One loop lysine stands out on this target, a PglD N-terminal domain-containing protein from Eubacterium: the starting design, a 94-residue minibinder, meets its backbone, its hydrocarbon stem and its charged tip. Every structure and binding outcome here comes from prediction, and none from measurement.

Target: MPEKKVMIIGASGHGKVIADIIHQSGDQVMGFLDDDPTKKEIHQIPVLGKIEDTQKYKDDFCFIIGIGDNQIRKKIAERNPALNYYTAIHPTAVIGEGVRIGKGTAVMAGTVINADANIGEHCIINTSAVIEHECVIGDYTHISPQACLCGNVYVGEECHVGAGATIINNQMIVKNTVIGAGCVVVTDLLESGIYMGMPASKSKYKKDIKEK

Starting binder: SDDDLDSLSPKERRVKLFETLNIIVDAKERTEDYIENSDDPELRKASKAFLKKLNAVDSGNLEKAVAAAREVYRKFGVPLDAGQQGFKDWLRNN

Predicted starting complex, target first:
């Protein structure tokens, strides 16, 4: 069985967790790429250069983007469309029949992804998240730790489902939506924005991600 | 065609409407980017007016959300059914 050699874009806390998944999968972490020149290594795995240095290694290695922010992860992926992306799946993840998982997605320890779920590209399915049968998760979406998506839930691209949030069955969440930690979503969320509470309701204060 | 919605199963209909809604949101996001980055003040003004109408849409369910957004496109004169590339070309030429 050929061992995969993987570079991680982003020497971050998230990137550290991905490195552990790669090792536990029997694959090899060759190094990190990060634009912070003060970062030299993580757990004796070297930082080999800046993110632009992907071109230097593109023909030799697989890549995964170890950056938690959805917009940053998307921009890096779009600037590097020719890379061979690695899909990181923790060995303890329970993956049902007919599940599809897109390139560059990370699936963390203790997750359960049930039958016929379709997970997009460059997603983060974080620790102990539950994705029930027939869910569809759009590209660049982050399902935070212990979030629970019930059956036949659709989440658009670039969403963030907060830690411990619950979405009841058959709901649809439009792209560019943030669901706060511990939220309980009991209706479709059809306007992009930030939702909080139980039951989830849209924040009255617009949060334009680009305001920073 | 979006007019074929009545021939779909209930699940297929909801998926089609959801896909359409995300296309509309994509177009909205690109319009926001164009407003920020265009050097053409008349195009920025038109894009701002269009976006203001889209942002005022409020709806309680998927079918109503898609229908309301399509009405804004029709009233403003933007060809929704031309797809994303057609919308981009329309904004560039108008």
């Amino acid at each position: 069985m050929p061992e995969k050699k993987v570079m991680i874009i982003g020497a971050s806390g998230h990137g550290k967790v991905i490195a552990d998944i790669i090792h536990q999968s029997g694959d090899q972490v060759m190094g990190f790429l990060d634009d912070d020149p003060t970062k030299k290594e993580i757990h004796q795995i070297p930082v080999l250069g800046k993110i632009e240095d992907t071109q230097k290694y593109k023909d030799d290695f697989c890549f995964i983007i170890g950056i938690g922010d959805n917009q940053i992860r998307k921009k890096i992926a779009e600037r590097n469309p020719a890379l061979n992306y690695y899909t990181a799946i923790h060995p303890t993840a329970v993956i049902g029949e007919g599940v599809r998982i897109g390139k560059g997605t990370a699936v963390m320890a203790g997750t359960v992804i049930n039958a016929d779920a379709n997970i997009g590209e460059h997603c983060i399915i974080n620790t102990s998240a539950v994705i029930e049968h027939e869910c569809v998760i759009g590209d660049y979406t982050h399902i935070s730790p212990q979030a629970c998506l019930c059956g036949n839930v659709y989440v658009g691209e670039e969403c963030h489902v907060g830690a411990g949030a619950t979405i009841i069955n058959n709901q649809m969440i439009v792209k560019n939506t943030v669901i706060g930690a511990g939220c309980v979503v009991v209706t479709d969320l059809l306007e992009s924005g930030i939702y909080m509470g139980m039951p989830a309701s849209k924040s009255k204060y617009k949060k334009d991600i680009k305001e920073k | 065609s979006d007019d074929d919605l009545d021939s779909l199963s209930p699940k297929e209909r909801r998926v089609k409407l959801f896909e359409t809604l995300n296309i509309i949101v994509d177009a909205k996001e690109r319009t926001e980017d164009y407003i920020e980055n265009s050097d053409d003040p008349e195009l920025r003004k038109a894009s701002k007016a269009f976006l203001k109408k889209l942002n005022a849409v409020d709806s309680g369910n998927l079918e109503k959300a898609v229908a309301a957004a399509r009405e804004v496109y029709r009233k403003f004169g933007v060809p929704l059914d031309a797809g994303q590339q057609g919308f981009k070309d329309w904004l560039r030429n108008n």

The binder works mainly through helix 2. Its R14 reaches the target's N170, M172 and D188, while its V15 and F18 lie against target Y154. Binder L21 and V25 share target V174, binder N22 and D26 hold the lysine, K175, and binder E29 hydrogen-bonds to target N176.

## Variant 1

Does F18P/V25I/E36D raise, lower or preserve predicted binding? It lowers it sharply.

Binder F18 originally covers target Y154, M172, I173 and V174, but this variant cannot be placed reliably. Proline removes the ring and tends to break helices, making it the likeliest of the three causes.

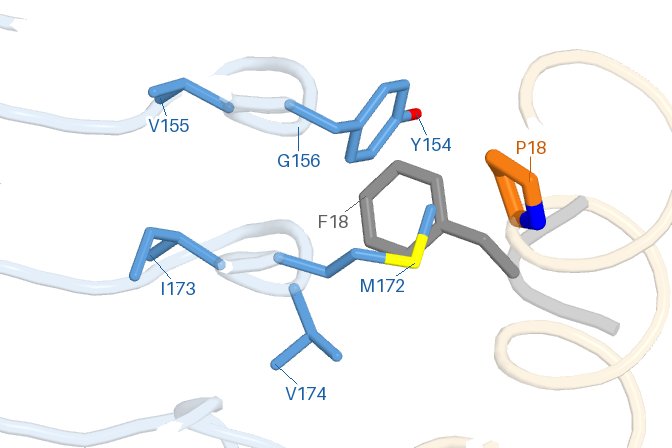
F18P beside target Y154, M172, I173 and V174, with the old side chain gray, the new one orange and target residues blue. Throughout, dashed lines are the polar contacts of just the one model drawn; the text goes by what most predictions agree on, which may be fewer bonds.

## Variant 2

Which way does predicted affinity move with A46K? Upward, and this becomes the best design so far.

Neither alanine nor lysine at this helix 3 position keeps contact with the target, so the contacts leave the gain unexplained.

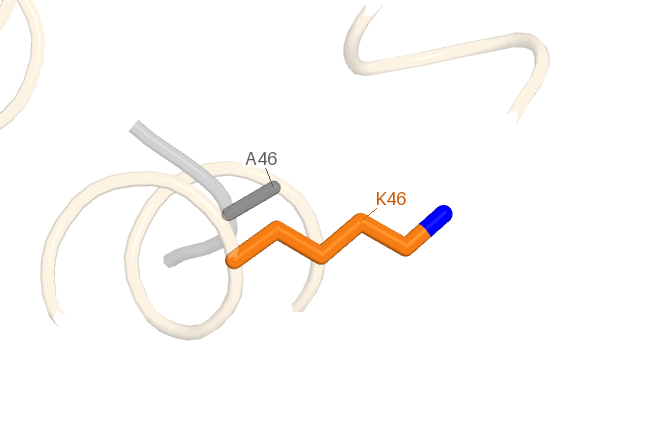
A46K, with no target residue close enough to show.

## Variant 3

What does L21Y/E36Q/G60F do to the modelled bound state? It greatly destabilises it.

Binder L21 normally sits against target V174 and L190, and the binder's loop residue G60 grazes L190. With the changes, no dependable binding arrangement emerges. Two added rings may crowd this nonpolar patch.

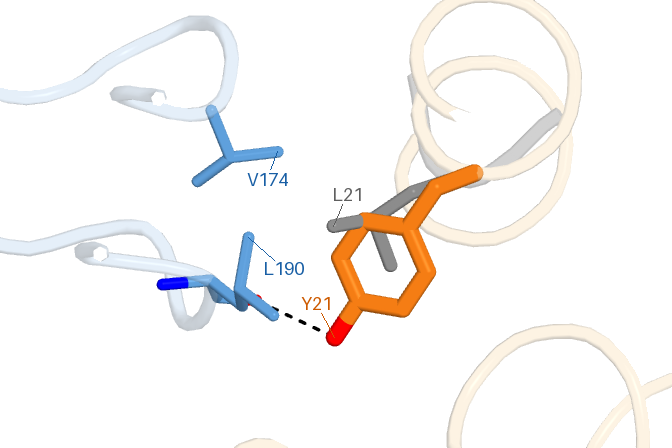
L21Y beside target V174 and L190.

## Variant 4

How is predicted binding affected by N22E/V25I/D26E? Very negatively.

The contacts explain little. Binder E22 keeps the hydrogen bond to target K175's backbone, I25 keeps valine's contacts, and E26 keeps the salt bridge, though it no longer lies against that lysine. The longer glutamates may fit less comfortably.

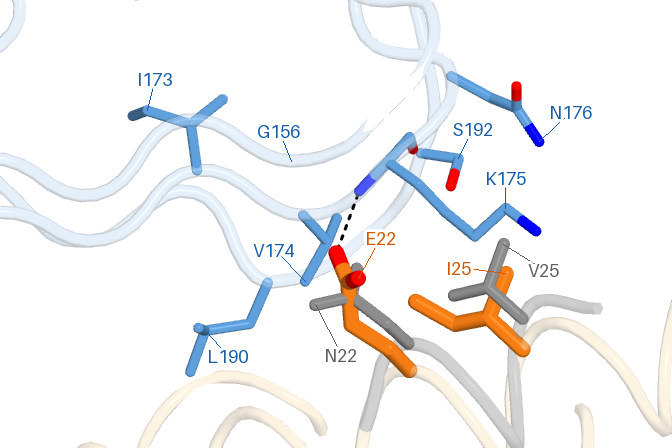
N22E and V25I near target V174, K175 and N176.

## Variant 5

Where does computed binding go with E29W/E36N/L62E? Steeply downward.

Binder W29 rests on target N176 without the former hydrogen bond. In helix 4, E62 gives up leucine's contact with target L190, plausibly because a charge suits that greasy surface poorly. Binder R14 also loses its salt bridge to target D188.

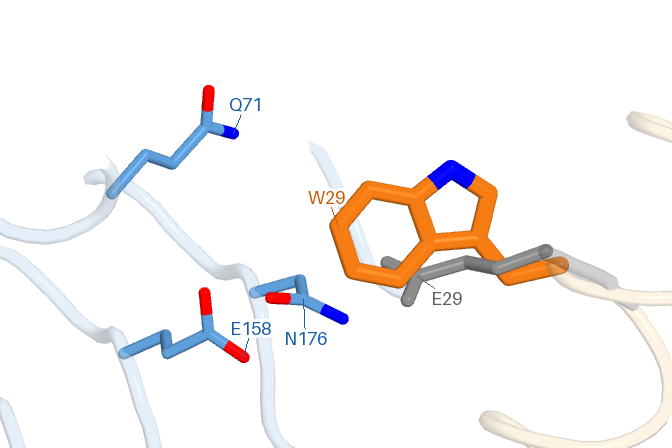
E29W near target Q71, E158 and N176.

## Variant 6

Is L21V/E29K/L62G predicted to bind better, worse or equally well? Worse.

Binder V21 still reaches target V174 and L190, but K29 lets go of target N176, and G62 has no side chain to offer L190. Binder R14's salt bridge disappears too. Any of these losses could contribute.

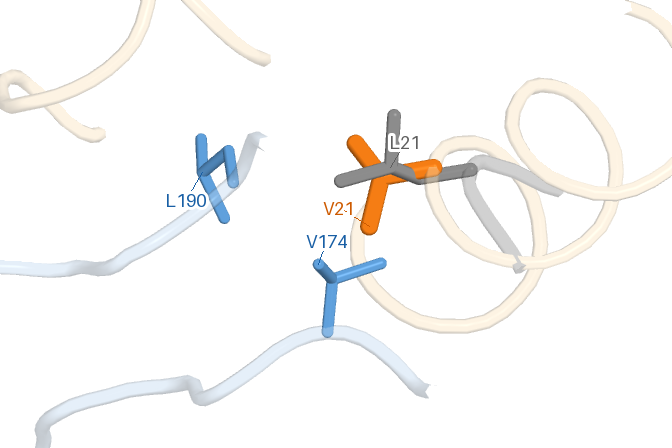
L21V beside target V174 and L190.

## Variant 7

Is R14W expected to raise, lower or preserve binding? To lower it, by a wide margin.

The binder's arginine hydrogen-bonds to target N170's backbone, lies along M172 and pairs with D188. With tryptophan, the binder finds no convincing position. This lone change suggests that a rigid, neutral ring cannot replace arginine's reach and charge.

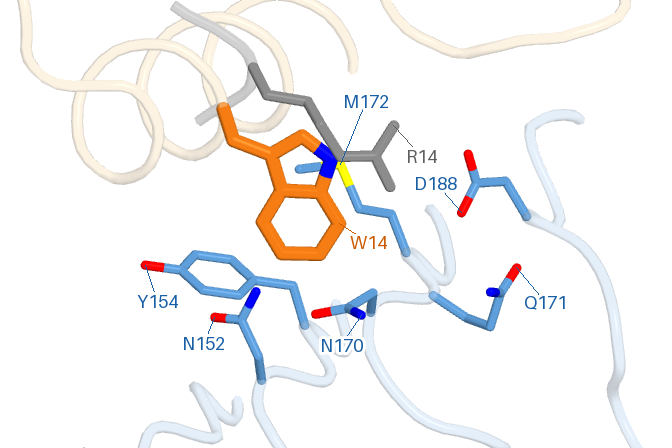
R14W near target N170, M172 and D188.

## Variant 8

In which direction does F18H/G60A/L62I move predicted affinity? Downward.

Binder H18 stays against target Y154 and M172 and hydrogen-bonds to I173's backbone, but leaves V174. Binder I62 adds contact with M172, A60 leaves L190, and R14 loses its polar links to N170 and D188. Histidine may be too polar here, though its effect is not isolated.

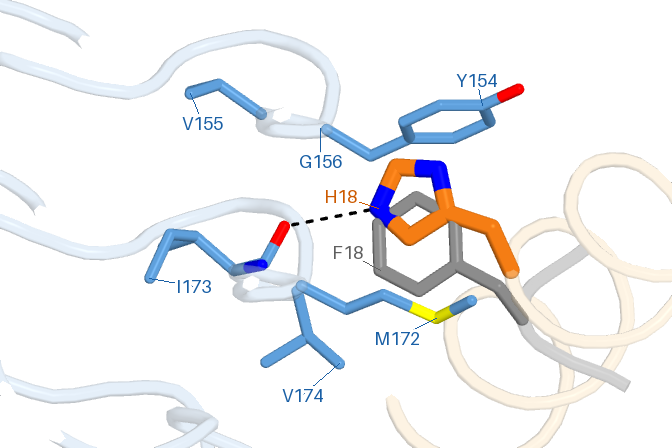
F18H among target Y154, M172, I173 and V174.

## Variant 9

How does the modelled complex fare with D6P/V15K/N61D? It is strongly destabilised.

Binder K15 meets target Y154 as valine does, D61 still skims target L190, and position 6 stays off the interface. The contacts offer no clear cause, although proline in helix 1 or either new charge could be costly.

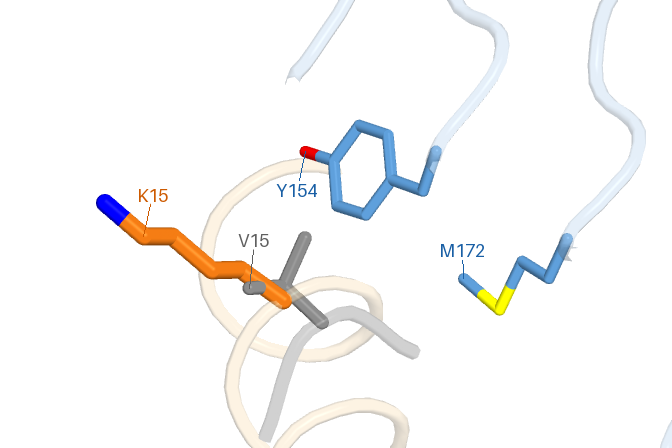
V15K beside target Y154 and M172.

## Variant 10

How does V15I/V25I/K75F affect predicted binding? Positively, so all three changes join A46K in the best design so far.

Binder I15 still meets target Y154, and I25 still meets target V174 and K175, each with an extra carbon that might fill space better. Binder F75, in helix 4, makes no lasting target contact. Elsewhere, binder F18 gains target G156, while binder L62 leaves L190.

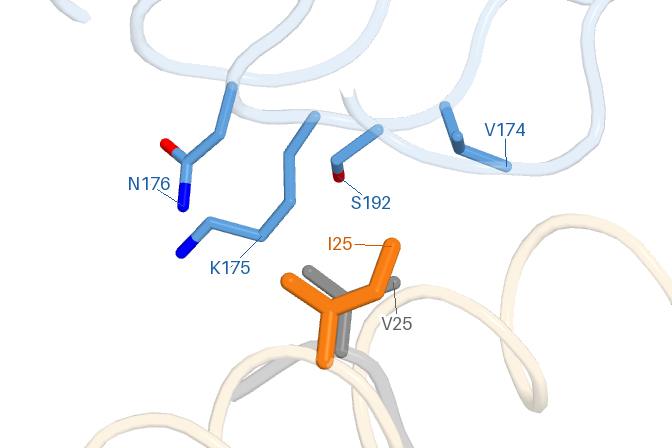
V25I near target V174, K175, N176 and S192.

## Variant 11

Which way does computed binding move with R14N/S59H/G60I? Downward.

The binder's shorter, neutral N14 keeps target M172 but loses the N170 hydrogen bond and D188 salt bridge. In the binder's loop, H59 sits more fully against target L190 and E191, apparently without making up the difference.

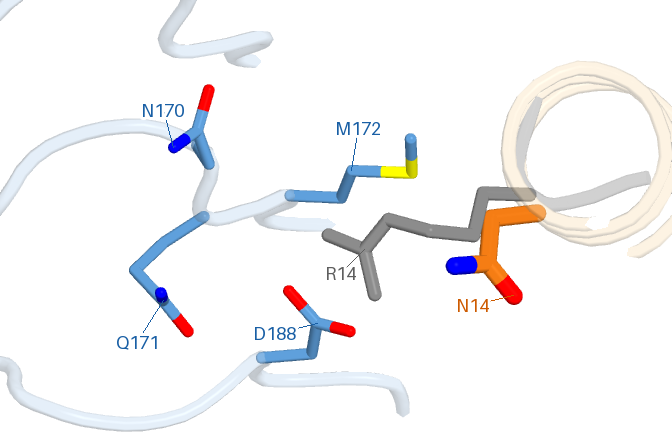
R14N near target N170, M172 and D188.

## Variant 12

Would you call predicted binding with I15V better, worse or tied? About tied, and I15 stays.

Both side chains meet target Y154, although binder F18 loses target V174 with the reversal. The earlier gain therefore probably owes more to V25I, K75F or both.

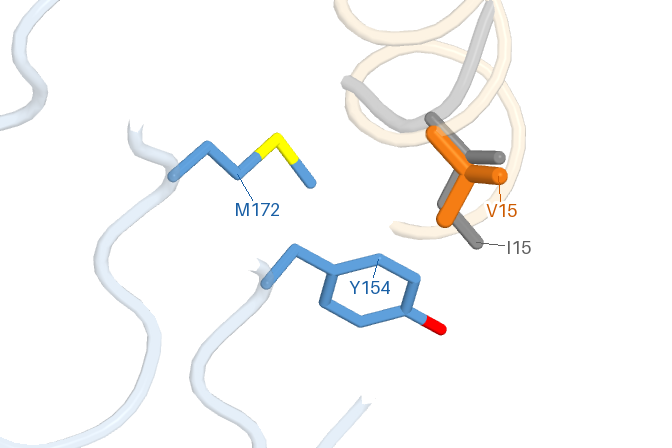
I15V beside target Y154 and M172.

## Variant 13

Does T20S/Y73F/V78L raise, lower or preserve modelled binding? It raises it, and all three are carried forward.

These binder positions, in helix 2, helix 4 and a loop, have no lasting target contact before or after. Yet binder K88, in helix 5, now pairs with target D139 and lies against E157, while F18 leaves target I173. The changes may subtly reposition the helices.

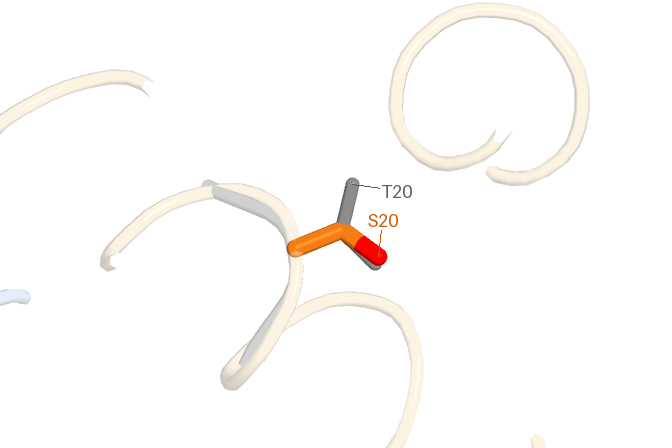
T20S, with no target residue near enough to draw.

## Variant 14

Where does predicted affinity head with L21F/E29A/G60L? Far downward.

Despite its size, binder F21 only brushes target V174 and L190, suggesting that leucine's shape fits better. Binder A29 cannot keep the hydrogen bond to target N176, and L60 finds no lasting contact.

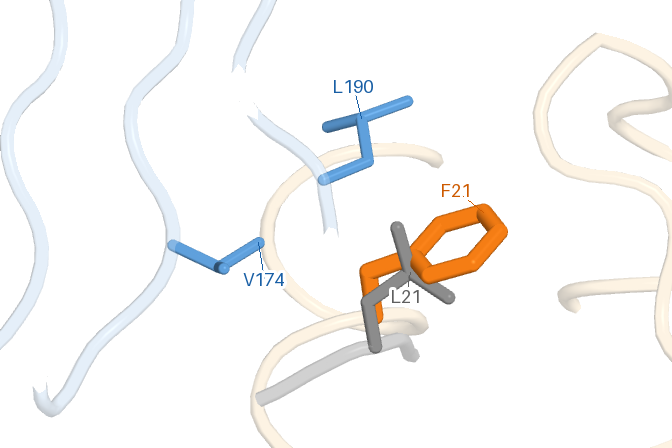
L21F beside target V174 and L190.

## Variant 15

What is the impact of N22E/I25K/S59K on the computed bound state? It is severely destabilised.

Beforehand, binder N22 holds target K175, I25 covers target V174 and K175, and S59 rests on target L190. Afterwards, the binder's placement is uncertain. Lysine at 25 may clash with both V174's nonpolar surface and K175's positive charge.

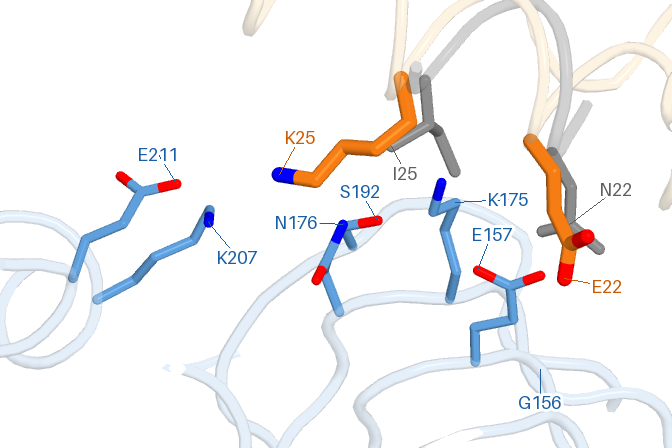
I25K and N22E near target E157, K175 and N176.

## Variant 16

How is binding expected to respond to K11V/D26E/E29Y? Very negatively.

Binder E26 keeps target K175 and adds a salt bridge to target K74, but approaches the like charge of E158. Binder Y29 loses the N176 hydrogen bond, and both V11 and I15 lose touch with target Y154. These costs may outweigh the extra bridge.

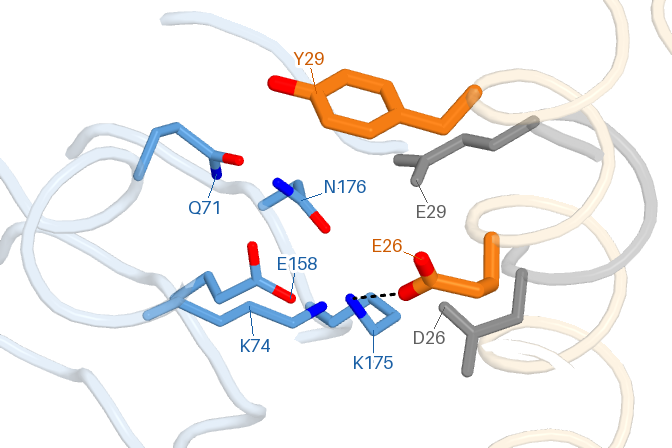
D26E and E29Y near target K74, E158, K175 and N176.

## What this target wants

The best design overall is variant 13, carrying V15I/T20S/V25I/A46K/Y73F/K75F/V78L. It is predicted to bind far better than the start, with a confidently modelled interface.

Final binder: SDDDLDSLSPKERRIKLFESLNIIIDAKERTEDYIENSDDPELRKKSKAFLKKLNAVDSGNLEKAVAAAREVFRFFGLPLDAGQQGFKDWLRNN

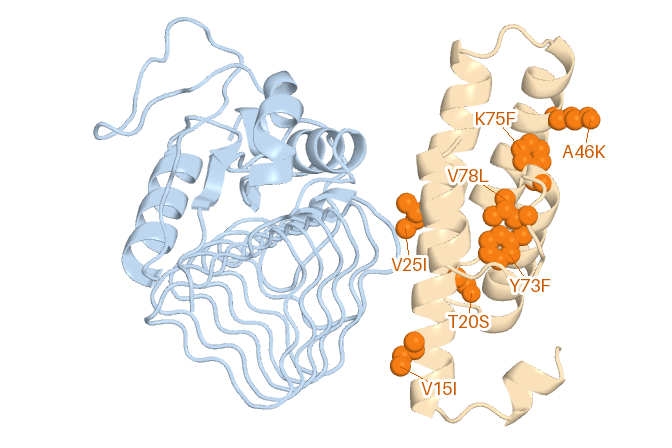
The final complex, with the target pale blue, the binder pale orange and side chains that differ from the start as orange spheres.

The predictions favor a helix with a nonpolar stripe: valine or isoleucine at 15 against target Y154, phenylalanine at 18 over Y154, G156 and M172, leucine at 21 against V174 and L190, and isoleucine at 25 against V174 and K175.

Around that stripe, they favor polar partners: binder R14 for target N170 and D188, binder N22 and D26 for K175, and binder E29 for N176. Binder S59 adds contact with L190, and K88 pairs with target D139 and E157. Among these, R14 has the most direct support, since the others were changed only in groups or left untouched. Changes away from the interface can also improve predicted binding.

The predictions argue against replacing R14, putting proline in the binding helix, placing rings at 21, lengthening 22 or 26 to glutamate, charging the nonpolar stripe, or giving up the hydrogen bond at 29.